# Fitting a minibinder to a polar helix

A surface rich in charged and polar side chains is awkward to bind, because a partner must repay the cost of displacing water while finding little hydrophobic area to bury. That was the problem posed by the Pyridoxamine 5'-phosphate oxidase Alr4036 family FMN-binding domain-containing protein from Cyclobacterium.

Target: MLFTASSSQKEVWSIIKNHLHLGASDPKHPFHFVNLCTLDGDQPDSRYVVLREVNAALQLFIYTDSRSEKIAQINKNPNVSLLFYHAEERCQVKINGKANIVSNTEIHKEHWKSIQKDAQKGYQSILAPKTTVSRPEEGWEQKSDFQSKNFSVISILPDQIECLQLDRRGHLRIAFDKVKNNWIPAWLVP

Starting minibinder, 86 residues: GKKEEEKEIKELIELVRKLGKKLGLDSKDVERVIRKGLKIEADNAKDAAYALIDILWELADEVKDKKYKLRIYYVAYLLTKEAVRR

The binder's helices 3 and 4 lay against a target helix spanning K10 to S25 and reached a neighbouring strand around V54. Each design was made from, and compared with, the best so far, called the baseline. All structures and binding effects here are a prediction model's presumably sensible guesses, not measurements.

1. Y73R+T80L+E82I changed binder helix 4. Y73 had touched the target's H21, S25 and V54 backbone, T80 had rested by I15 and hydrogen-bonded to S14 and N18, and E82 had no lasting contact. The variant showed improved predicted binding and became the baseline. R73 kept the H21 and V54 contacts, hydrogen-bonded to S25 and formed a salt bridge with target E53, as did binder K69. L80 nestled against S14, I15 and N18. Better charge pairing and packing may have outweighed salt bridges lost elsewhere, though no substitution was tested alone.

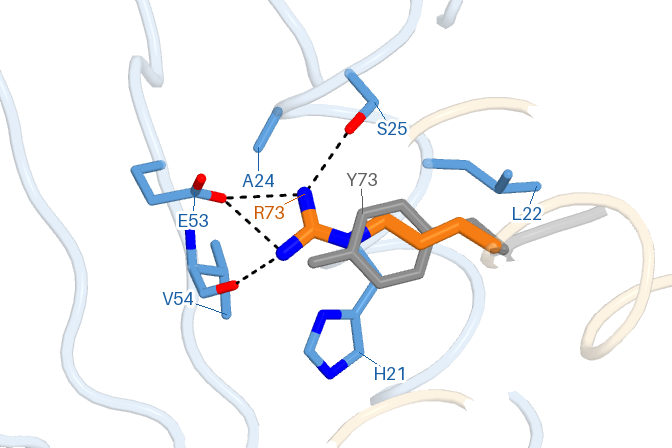
Y73R beside target H21, S25, E53 and V54, with the old side chain gray, the new one orange and target residues blue. Throughout, dashed lines are the polar contacts of just the one model drawn; the description keeps to bonds found in a majority of the models.

2. K69A+L70P altered neighbours in helix 4, where K69 paired with target E53 and L70 leaned on S25 and D26. The variant was predicted to be a far worse binder than the baseline. It could not be placed reliably on the target. Proline may have distorted the helix, while alanine could not keep the salt bridge.

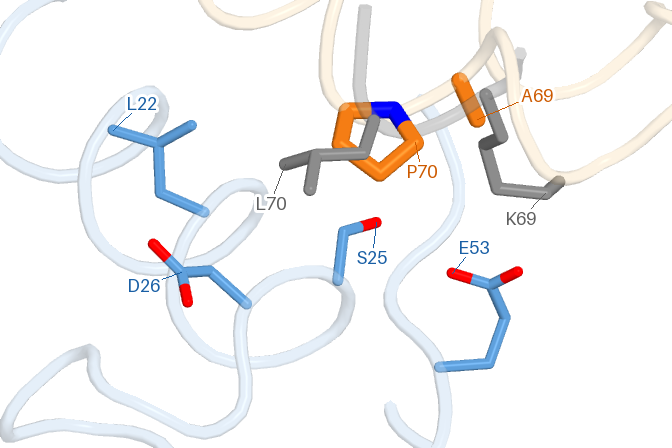
K69A+L70P overlaid on the baseline's pose, near target S25, D26 and E53.

3. W57S+R85W replaced the helix 3 tryptophan covering target K17, N18 and H21, and the helix 4 arginine touching E11, I15 and the L2 backbone. The modelled association was much weaker than in the baseline. No dependable binding arrangement emerged. Losing the broad indole surface was a plausible cause, as was the new bulk at position 85.

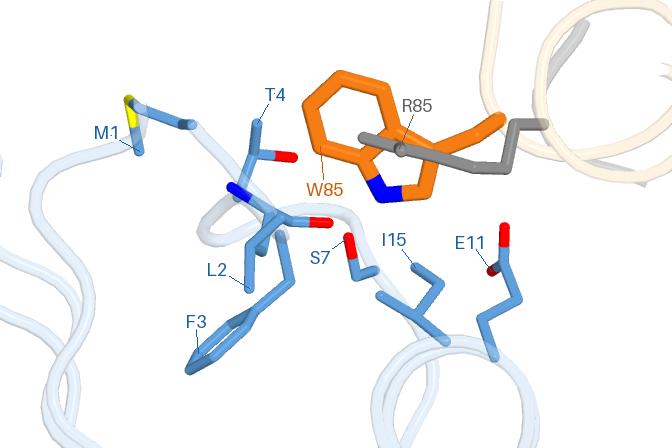
R85W near target L2, E11 and I15.

4. Y50H+K69R changed the helix 3 tyrosine that lay across target K10, E11 and S14 and hydrogen-bonded to the E11 backbone, along with the lysine facing E53. The computed result was far weaker binding. R69 preserved the salt bridge, whereas H50 touched K10 and hydrogen-bonded to S14 but lost E11. That made the smaller ring the likelier culprit.

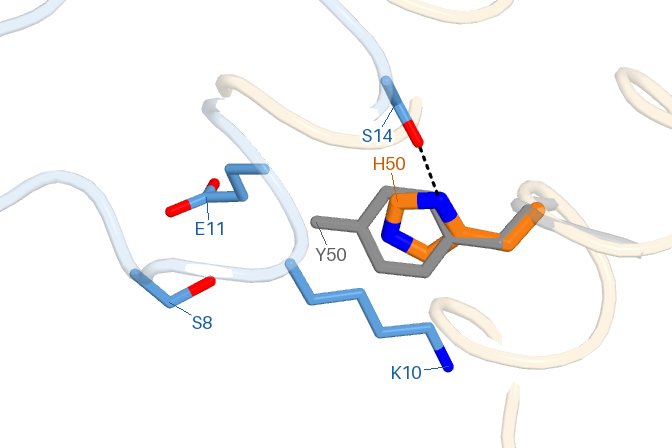
Y50H beside target K10, E11 and S14.

5. W57D+Y77N+L80E changed the binder residues surrounding target N18. W57 also met K17 and H21, Y77 met L22, and L80 met S14 and I15. The variant showed sharply reduced predicted binding. Its position on the target was uncertain. Polar replacements probably removed packing surface and added charges that were costly to bury.

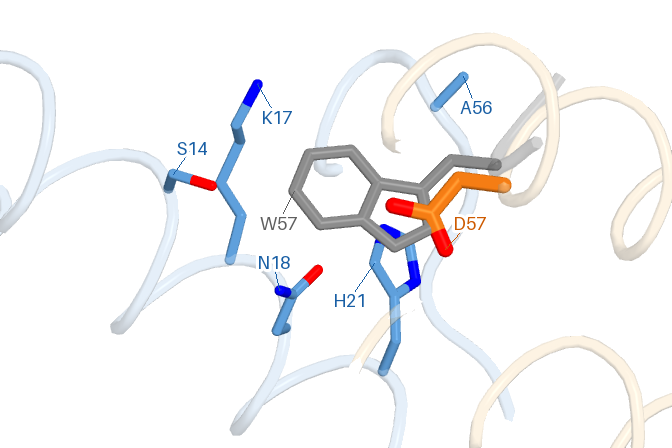
W57D beside target K17, N18 and H21.

6. Y50E+L70M replaced the ring over target K10, E11 and S14 and the leucine against S25 and D26. In the prediction, this was a much poorer binder than the baseline. E50 formed a salt bridge with K10 but gave up E11 and S14, while M70 kept leucine's partners. An added charge pair apparently could not replace the ring's coverage.

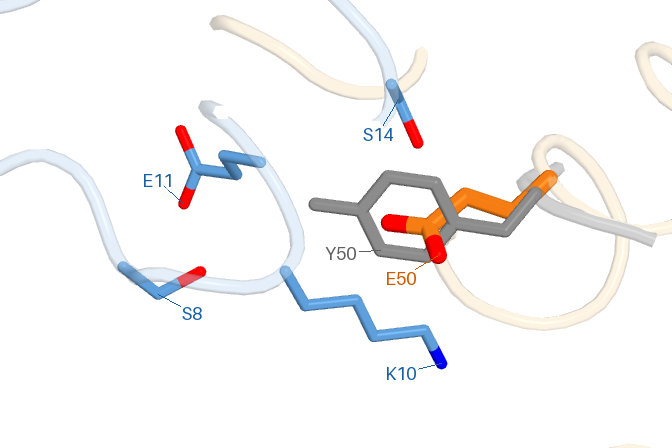
Y50E near target K10, E11 and S14.

7. Y50N+Y77T+R85I shortened side chains along the target helix: Y50 at K10, E11 and S14, Y77 at N18 and L22, and R85 at L2, E11 and I15. The expected hold on the target was far weaker than the baseline's. There was no trustworthy complex to inspect, but removing both aromatic rings plausibly cost too much packing.

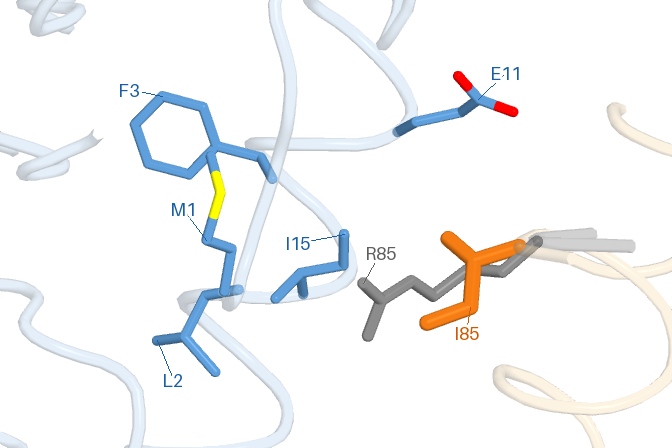
R85I beside target L2, E11 and I15.

8. D61H+A76L changed the helix 3 aspartate that touched target N55 and hydrogen-bonded to the A56 backbone, and the helix 4 alanine whose backbone bonded to N18. The calculation gave much weaker binding. The binder's placement was unresolved. Histidine may have been a poor substitute for the carboxylate, or leucine may have crowded the interface.

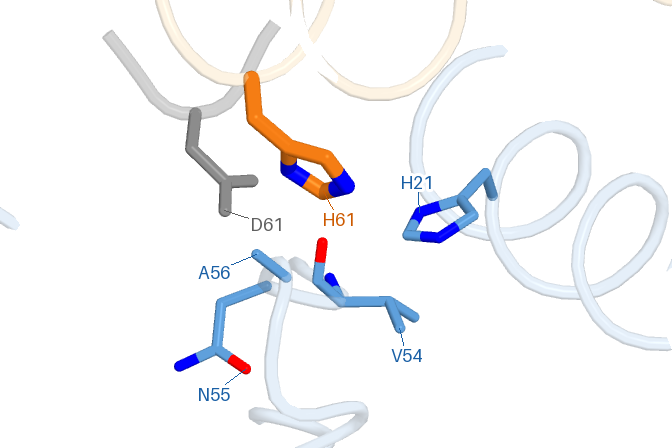
D61H near target V54, N55 and A56.

9. K64L+K66S+Y74F altered a loop lysine that grazed target E110 and, in helix 4, a lysine bonded to the S114 backbone and a tyrosine brushing L22. The variant showed greatly reduced binding in the model. L64 and S66 made no persistent contact, F74 still only brushed L22, and binder R85 slipped off E11. Losing the S114 bond may have mattered, but these modest changes did not explain so large a drop.

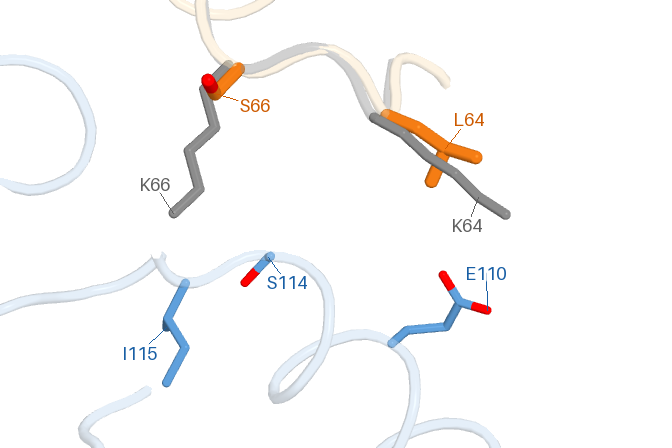
K64L+K66S near target E110, S114 and I115.

10. I53N+V84I changed positions in only faint contact: binder I53, in helix 3, with target S14, and V84, in helix 4, with E11. The variant was predicted to be a better binder and became the new baseline. N53 hydrogen-bonded to target N18, I84 settled against E11 and I15, and binder K46 regained a salt bridge to E11, although L80 drew away from N18. The new polar partner, the slightly larger hydrophobe or both could have supplied the gain.

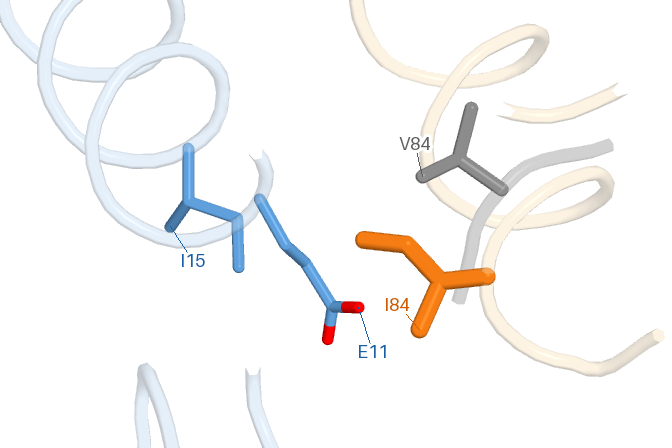
V84I beside target E11 and I15.

11. Y50A+L70M returned to the tyrosine over target K10, E11 and S14 and the leucine at S25 and D26. The modelled interaction was far weaker than in the baseline. No convincing docked structure resulted. Since methionine had kept its contacts in design 6, the missing ring was the stronger suspect.

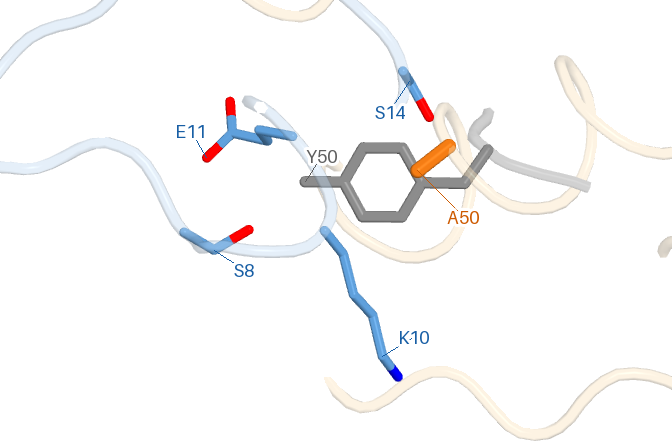
Y50A near target K10, E11 and S14.

12. Y50E+N53S+Y77V replaced that same tyrosine, the asparagine bonded to target N18, and the ring against N18 and L22. Computed binding was much weaker. The geometry was too uncertain to assign contacts. As in design 7, losing both tyrosines probably hurt, and serine may have been too short to reach N18.

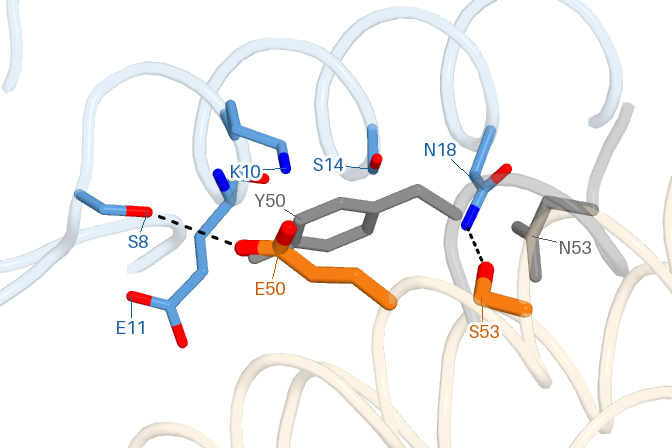
Y50E+N53S beside target K10, E11, S14 and N18.

13. L70M+R73E changed the leucine at target S25 and D26 and reversed the charge of the residue contacting H21, S25, E53 and V54. The variant showed essentially unchanged predicted binding, and the baseline was kept. M70 retained its packing, and E73 hydrogen-bonded to H21 and S25, while the salt bridges to target E53 disappeared. The new H21 bond and binder Y74's added contact with D26 may have compensated, suggesting that pairing with E53 was optional.

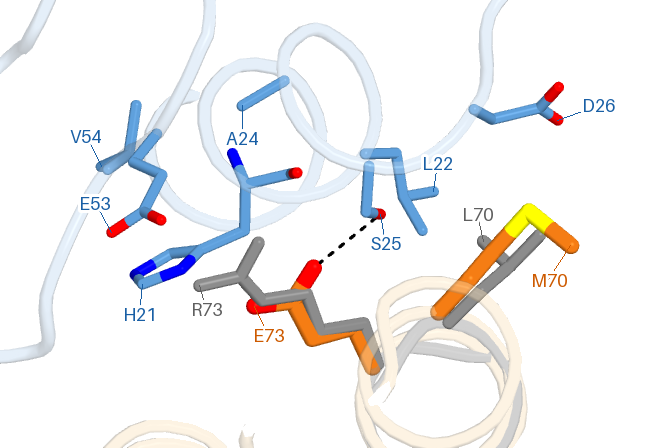
L70M+R73E near target H21, S25, D26 and E53.

14. Y50S+D61S put serines in place of the ring over target K10, E11 and S14 and the aspartate at N55 and A56. The variant was expected to be a far worse binder than the baseline. It had no well-defined position on the target. Serine was probably too small to reproduce the contacts holding these parts of helix 3.

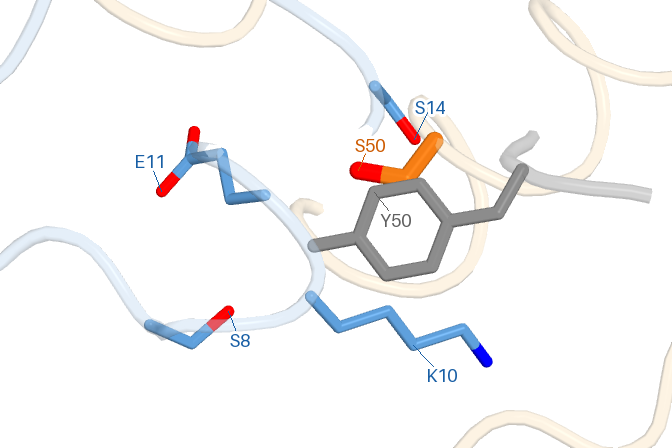
Y50S beside target K10, E11 and S14.

15. E58D+Y77F+I84L altered E58, which skimmed target A56, Y77, which lay against N18 and L22, and I84, which met E11 and I15. The predicted attachment was much weaker than the baseline's. Without a reliable complex, contacts could not explain why such conservative substitutions cost so much. The tyrosine hydroxyl, isoleucine's shape or aspartate's lower helix propensity might each have mattered.

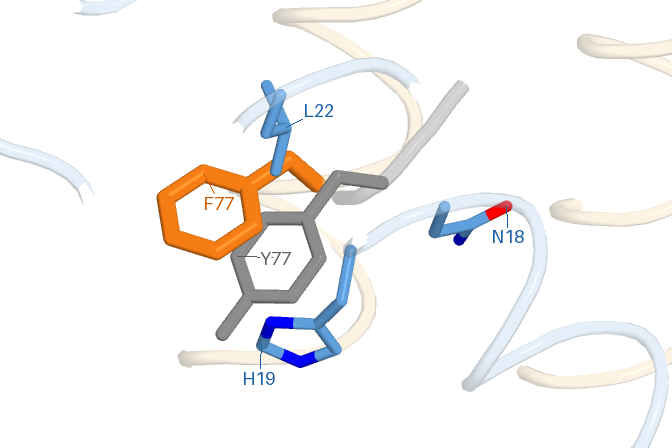
Y77F near target N18, H19 and L22.

The best overall was design 10, which carried I53N+Y73R+T80L+E82I+V84I and was predicted to bind far better than the starting minibinder.

Final sequence: GKKEEEKEIKELIELVRKLGKKLGLDSKDVERVIRKGLKIEADNAKDAAYALNDILWELADEVKDKKYKLRIRYVAYLLLKIAIRR

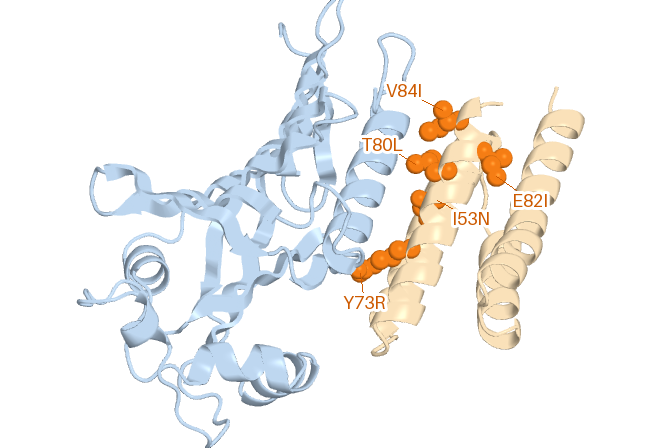
The final complex, with the target pale blue, the binder pale orange and side chains that differ from the start as orange spheres.

The predictions favored large side chains laid along the target helix, with polar partners between and around them. On the binder, that meant aromatic Y50 over target K10, E11 and S14, W57 over K17, N18 and H21, and Y77 against N18 and L22, with aliphatic L80 and I84 around target I15. Binder N53 and D61 supplied hydrogen bonds to target N18 and the A56 backbone, while binder K46, D47 and D54 complemented the charges of target E11, K10 and K17. Position 73 appeared to accept a long hydrogen-bonding side chain of either charge, and position 70 either leucine or methionine.

The predictions argued against shrinking the aromatic residues, putting proline in helix 4, or giving up the backbone hydrogen bonds made by D61 and K66. These lessons were inferred from combined substitutions, and the best supported concerned Y50: every design that replaced it was predicted to bind far worse, even when the replacement gained a salt bridge.